# Side-chain swaps in a nanobody against a RidA family protein

The site on this RidA family protein, from a Cryomorphaceae bacterium, posed a mixed chemical problem. A helix presented small and aliphatic residues, while nearby loops carried amides and charges of both signs. A nanobody had to cover the nonpolar surface without leaving buried polar groups short of partners. All structures and effects on binding were computed rather than measured, and may be mistaken.

Target sequence: MTKKLDFPFSDATIVNNVIYVAGQVGNIPGTNELVPGGIKEETKQTMKNIEGVLLALGSSMDKVFKCTCMLSDISEWGQMSEEYIKFFKDGKRPSRSAFAGTGLALGAKVEIECWAIK

Starting nanobody: EVQLVESGGGLVQPGGSLRLSCVGSGRSLRNYATGWYRQAPGQEPEFLARIDVTGDTKYADSVKGRFTISRDLAKSTVYLQMDYLKPEDTAVYYCNAISVSYGGEAWGQGTQVTVSS

A model of the two together, with the target as the first chain:
């Protein structure tokens, strides 16, 4: 359900009590504008966007069991991870894959996809 | 974007009841989780209740059994029925909405509830 922007995908789907959140980037909610401040700020906003979608669907970050982190530049893996980890409680970190590609939507530095139990 | 306006606050005696309303405009509430928070002077904001997009409800332990959240999508309104009110329920009550599309939040300006003899 993309508001003003007509993206060719759903923001999340629920199948067999699992929420599959579409990959999120660090945009200001409701816009195509990435937050300024580089990889750390984009990661922080990406995780906030994921959290909001999960809360709207009756879930939460502590029910996330898998994340995939996609970077434009693998050298930023450490800085991304520093912000990413702040969104999970000790003992509640989901399994994670991370890798870099040649480009992401909106020219983002990071895109993160998370799956959660409803 | 959705705009939220709370109403129904006021002065009530201990043990009394009050019903808060939150009217959304600009957008349908169908694709929002909506809920209520409160904040007393000198305290941090406290989550009270939420109805998610699928219609399921969640309550904070502090109000479970006394407060009931409900909504009327046709009227774009979310309600908080508060029963057996206590002086410690005195606070400003805020309505909140979270978009399923992008996770963004909207907040009302709040309505004062005072429980006092």
């Amino acid at each position: 359900m993309t508001k003003k922007l007509d993206f060719p995908f759903s923001d999340a789907t629920i199948v067999n009590n699992v929420i599959y959140v579409a990959g999120q980037v660090g945009n200001i909610p409701g816009t195509n504008e990435l937050v300024p401040g580089g990889i750390k700020e984009e990661t922080k906003q990406t995780m906030k966007n994921i959290e909001g979608v999960l809360l709207a669907l009756g879930s939460s970050m502590d029910k996330v069991f898998k994340c995939t982190c996609m970077l434009s530049d693998i050298s930023e893996w450490g800085q991304m991870s520093e912000e990413y980890i702040k969104f999970f409680k000790d003992g509640k970190r989901p399994s994670r894959s991370a890798f870099a590609g040649t480009g992401l939507a909106l020219g983002a530095k990071v895109e993160i996809e998370c799956w959660a139990i409803k | 974007e959705v705009q939220l306006v709370e109403s129904g606050g006021g002065l009530v005696q201990p043990g009394g009841s009050l019903r808060l309303s939150c009217v959304g405009s600009g957008r349908s509430l169908r694709n929002y989780a909506t809920g209520w928070y409160r904040q007393a002077p000198g305290q941090e904001p406290e989550f009270l209740a939420r109805i998610d997009v699928t219609g399921d409800t969640k309550y904070a332990d502090s109000v479970k059994g006394r407060f009931t959240i409900s909504r009327d999508l046709a009227k774009s309104t979310v309600y908080l029925q508060m029963d057996y009110l206590k002086p410690e329920d005195t606070a400003v009550y805020y309505c909140n909405a979270i978009s399923v599309s992008y996770g963004g939040e909207a907040w009302g300006q709040g309505t004062q509830v005072t429980v006092s003899s």

Residues were numbered sequentially along each chain, without an antibody numbering scheme. Each mutant carried swaps in the nanobody and was compared with the baseline, the best design up to that point.

## 1. D52H, S101N and Y102R

Combining D52H in CDR2 with S101N and Y102R in CDR3 increased predicted affinity. Y102 had rested against target P29 and G30, whereas R102 hydrogen-bonded to target N32, the backbone of T31 and, through its own backbone, D11. H52 gave up a salt bridge to target K118 but added contact with A56, and binder R50 reached target L55. Position 101 still only grazed target D11. The new hydrogen bonds may have helped, although no swap was isolated. This mutant became the baseline.

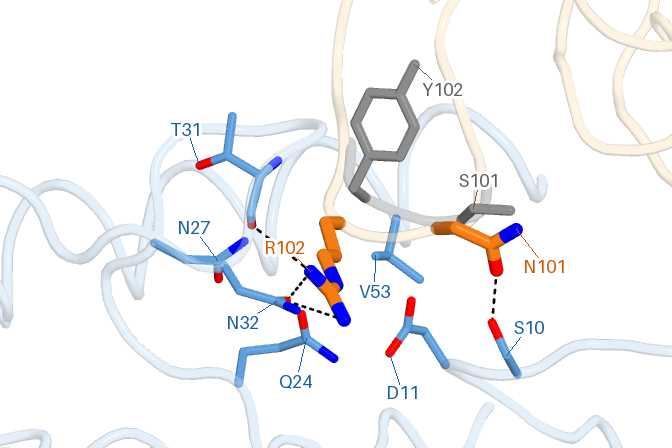
Y102R and S101N near target D11, T31 and N32, with old side chains in gray, new ones in orange and target residues in blue. In every panel, a dashed line is a polar contact in that particular model; the discussion ignores those that don't recur across predictions.

## 2. S99D and G104P

The CDR3 swaps S99D and G104P were predicted to weaken binding greatly. S99 had lightly touched target G52 and A56, and G104 had brushed target P29. The mutant could not be placed reliably on the target and was discarded. Proline restricts the backbone far more than glycine and may have distorted the loop, but the added charge could also have contributed.

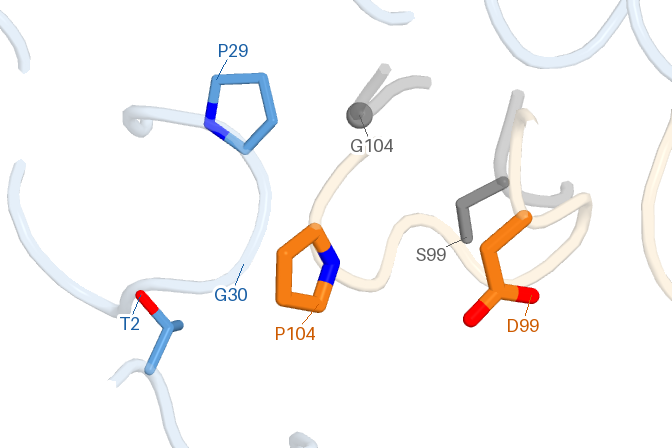
S99D and G104P with target T2, P29 and G30.

## 3. R102D

Reversing a CDR3 charge with R102D was expected to enhance affinity. The arginine's hydrogen bonds gave way to contact with target P29 and a hydrogen bond to the backbone of target G30. Meanwhile, target A56 gained contact with binder I98 and lost it with binder V100. A short hydrogen-bond acceptor plausibly suited this target loop better than a long, flexible donor. D102 was carried forward.

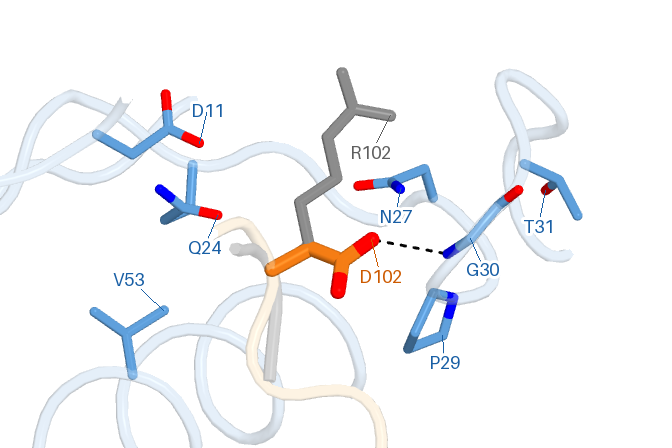
R102D beside target N27, P29, G30 and T31.

## 4. V53I, D56G and D102E

Predicted affinity decreased sharply with V53I and D56G in CDR2 and D102E in CDR3. In the baseline, binder V53 lay against target F9 and A56, sharing a backbone hydrogen bond with the latter. Binder D56 formed a salt bridge with target K118, and D102 engaged target P29 and G30. Glycine could not keep that salt bridge, and the other swaps added bulk, but no dependable complex emerged to separate these effects. The baseline was kept.

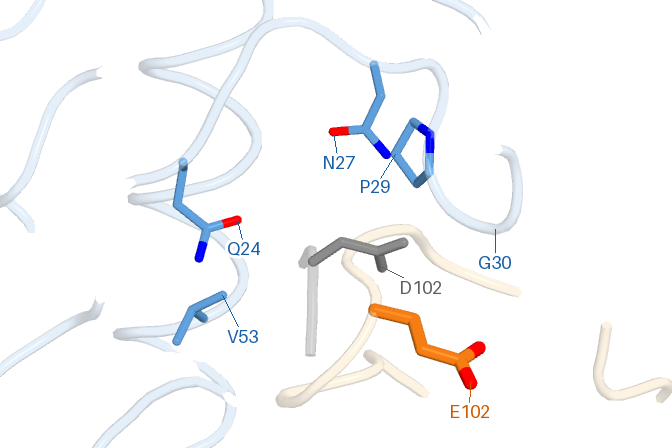
D102E laid onto the earlier design's pose, near target N27, P29 and G30.

## 5. N101S

Restoring the CDR3 serine with N101S left predicted affinity essentially unchanged. N101 had only skimmed target D11, Q24 and V53. S101 made a hydrogen bond from its backbone to target Q24, and binder V100 gained contact with target D11. These additions brought no clear benefit, suggesting that either small polar residue served in this setting. N101 stayed.

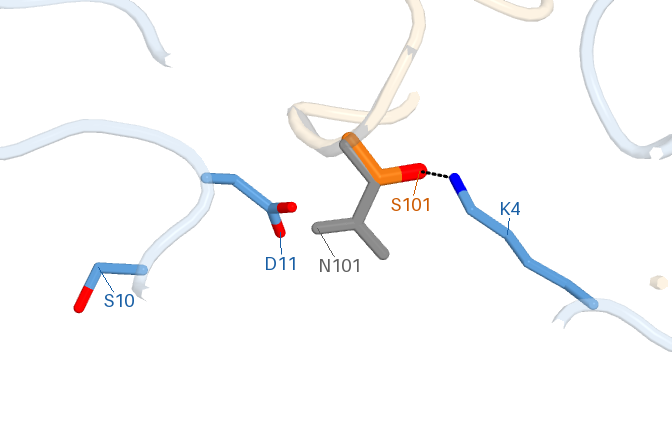
N101S with target K4, S10 and D11.

## 6. N31D, A33G and D102G

Together, N31D and A33G in CDR1 and D102G in CDR3 were expected to reduce affinity. Without its methyl group, position 33 scarcely reached target A56. G102 exchanged the contacts with target P29 and G30 for a backbone hydrogen bond to target D11, and binder R50 lost target L55. Position 31 remained marginal, near target P8. Removing interacting side chains probably contributed, and the mutant was set aside.

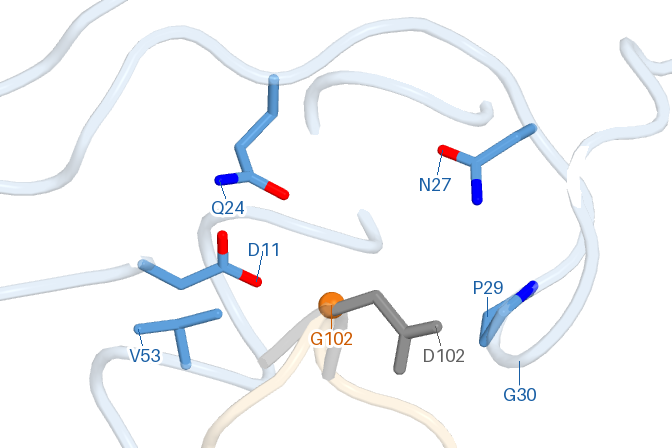
D102G near target D11, P29 and G30.

## 7. R30H, I98V and N101S

A large decrease in predicted affinity followed R30H in CDR1 with I98V and N101S in CDR3. I98 had covered G52, L55 and A56 on the target helix, while binder R30 only approached target P8. The mutant's placement was uncertain. Since N101S alone had been neutral, a shorter side chain against the helix was a plausible cause, though R30H or the combination could not be excluded. The baseline stood.

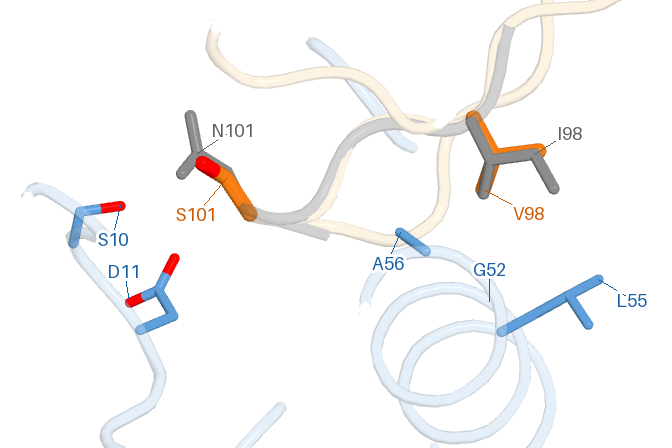
I98V and N101S overlaid on the earlier design's pose, with target D11, G52, L55 and A56.

## 8. N31M, D102L and G103R

The mutant carrying N31M in CDR1 and D102L and G103R in CDR3 was predicted to bind far more weakly. No trustworthy arrangement was found for it. Leucine lacked the polar group that D102 had offered near target G30, and arginine introduced bulk where G103 had skirted target N49, G52 and V53. Either could have disturbed the fit, as could methionine near target P8 and F9. None of the swaps was kept.

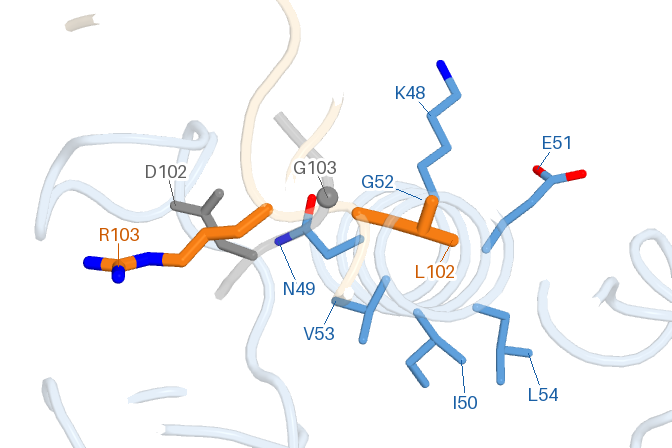
D102L and G103R laid onto the earlier design's pose, beside target N49, G52 and V53.

## 9. D102F

On its own, D102F in CDR3 was predicted to weaken binding severely. The ring made contact with target F7, N27 and P29, but the hydrogen bond to the backbone of target G30 disappeared. Added nonpolar contact apparently could not replace a compact polar interaction with this loop, so D102 was retained.

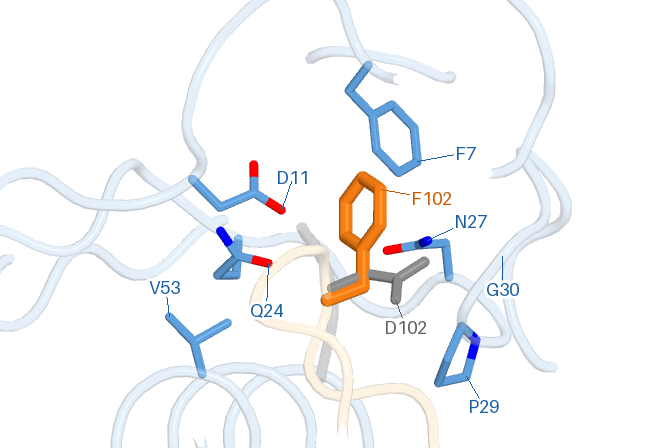
D102F among target F7, N27, P29 and G30.

## 10. H52L and T54M

Two CDR2 swaps, H52L and T54M, were expected to reduce affinity greatly. H52 had lain along target A56, L57 and G58, and T54 against target F7 and K118. Both swaps removed polar groups from a loop facing a lysine, which may have been unfavorable, but the modelled complex was too uncertain to show this. The baseline was unchanged.

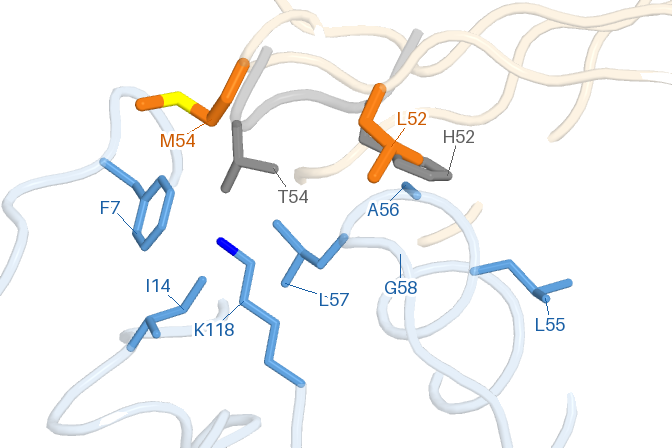
H52L and T54M with target F7, A56, L57, G58 and K118.

## 11. S99R and N101T

With S99R and N101T in CDR3, predicted affinity decreased. Like the serine before it, R99 made only glancing contacts, now with target P29, G30 and A56. T101 settled against target F9, and binder N31 and V100 gained target P8 and A56, respectively, while binder R50 lost target L55. These contacts did not readily explain the decrease. The mutant was dropped.

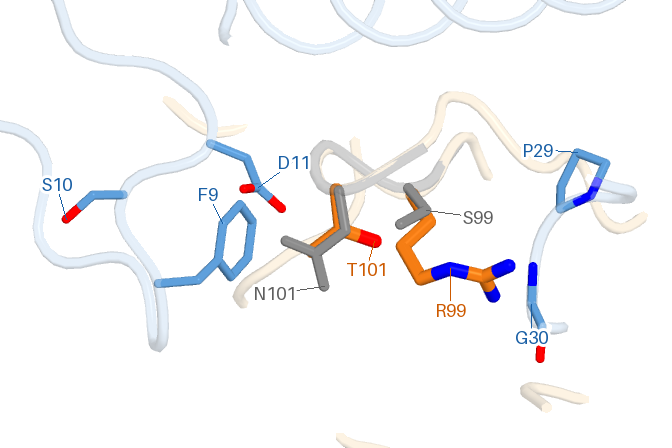
N101T and S99R near target F9, D11, P29 and G30.

## 12. N31Y and G103N

Pairing N31Y in CDR1 with G103N in CDR3 lowered predicted affinity steeply. N31 had sat at the edge of target P8 and F9, and G103 close to the target helix. The mutant had no well-defined binding position and was not kept. Both swaps enlarged lightly contacting residues, suggesting that sparse contact did not necessarily mean spare room.

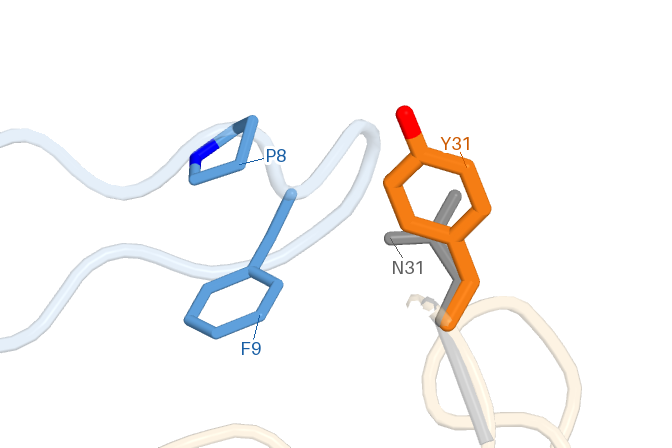
N31Y overlaid on the earlier design's pose, next to target P8 and F9.

## 13. H52Q and N101D

H52Q in CDR2 with N101D in CDR3 was predicted to weaken binding drastically. Glutamine removed the ring that had met target A56, L57 and G58, and aspartate brought a negative charge near target D11. Repulsion between the carboxylates was possible, but without a reliable placement this remained conjecture. The baseline was retained.

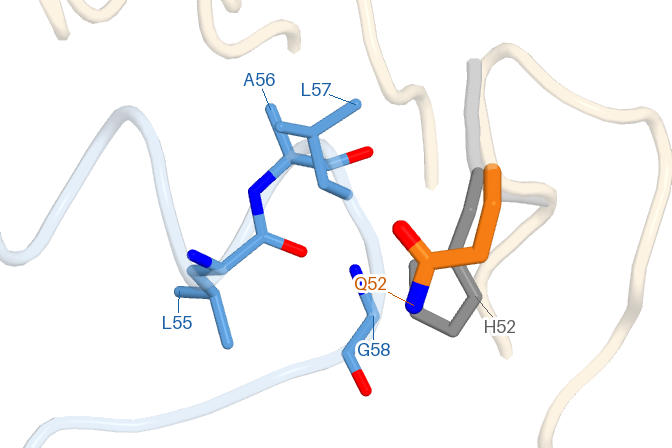
H52Q laid onto the earlier design's pose, by target L55, A56, L57 and G58.

## 14. H52D and V100I

Predicted affinity increased with H52D in CDR2 and V100I in CDR3. The restored D52 recovered its salt bridge to target K118 and kept contact with L57 and G58. V100 had touched target F9 and L57, whereas I100 spanned target D11, A56 and L57. Binder T54 gained a hydrogen bond to target K118, and the N101 backbone gained one to target Q24, although binder V53 lost packing against target A56. Charge pairing and fuller aliphatic contact may both have helped. This mutant became the baseline.

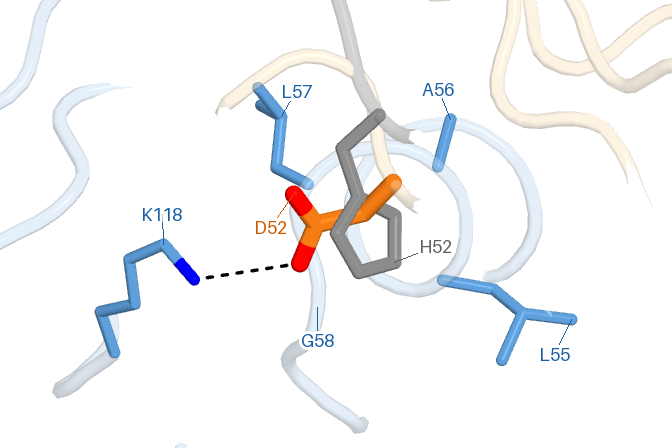
H52D with target L57, G58 and K118.

## 15. R27N and G103R

Introducing R27N in CDR1 and G103R in CDR3 was expected to reduce affinity greatly. Binder R27 had only brushed target K3 and K4, while G103 bordered target N49, G52 and V53. No credible complex emerged, and the baseline stayed. Every mutant replacing G103 had fared very poorly, suggesting a need for glycine's size or flexibility, although each had carried other swaps.

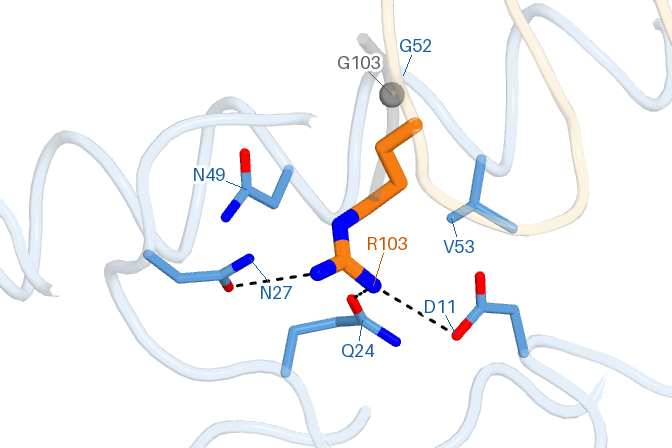
G103R near target N49, G52 and V53.

## 16. S99R, I100F and N101T

The CDR3 swaps S99R, I100F and N101T produced a large decrease in predicted affinity. F100 kept contact with target L57 but lost D11 and A56. T101 still touched target D11 but lacked the hydrogen bonds that N101 had made to it and to target Q24. Binder D102 lost a hydrogen bond to target N27, and R99 remained peripheral. Although binder V53 regained packing against target A56, the altered side chains appeared to disrupt the polar network of CDR3. The mutant was rejected.

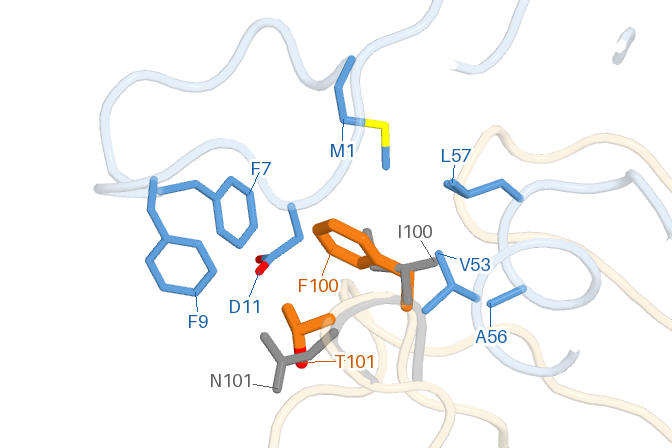
I100F and N101T with target F9, D11, A56 and L57.

## The final design and the site's preferences

Mutant 14 was the best overall and differed from the start by V100I, S101N and Y102D. Its predicted affinity was far higher than that of the starting nanobody, and its interface was modelled with moderate confidence.

Final nanobody: EVQLVESGGGLVQPGGSLRLSCVGSGRSLRNYATGWYRQAPGQEPEFLARIDVTGDTKYADSVKGRFTISRDLAKSTVYLQMDYLKPEDTAVYYCNAISINDGGEAWGQGTQVTVSS

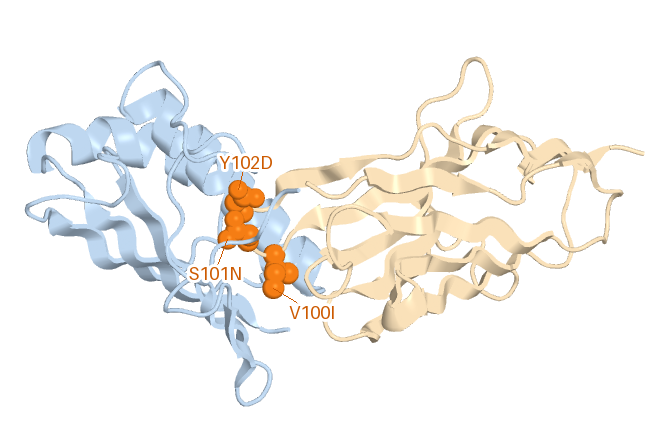
The final complex, with the target in pale blue, the binder in pale orange and side chains that differ from the start as orange spheres.

The predictions favored a binder that covered the target helix around L55, A56 and L57 with aliphatic side chains, supplied by binder A33, V53, I98 and I100, with R50 alongside. In CDR2, they favored acidic D52 and D56 and the hydrogen-bonding T54 around target K118. In CDR3, they favored a small polar residue at 101, facing target D11 and Q24, and aspartate at 102, facing target N27, P29 and G30.

The preference at 102 had the firmest support, because single swaps placed aspartate above both arginine and phenylalanine. Combined swaps argued more tentatively against shrinking binder A33 or I98, stripping polar groups from CDR2, putting a charge at 99 or an aromatic ring at 100, and replacing G103 or G104.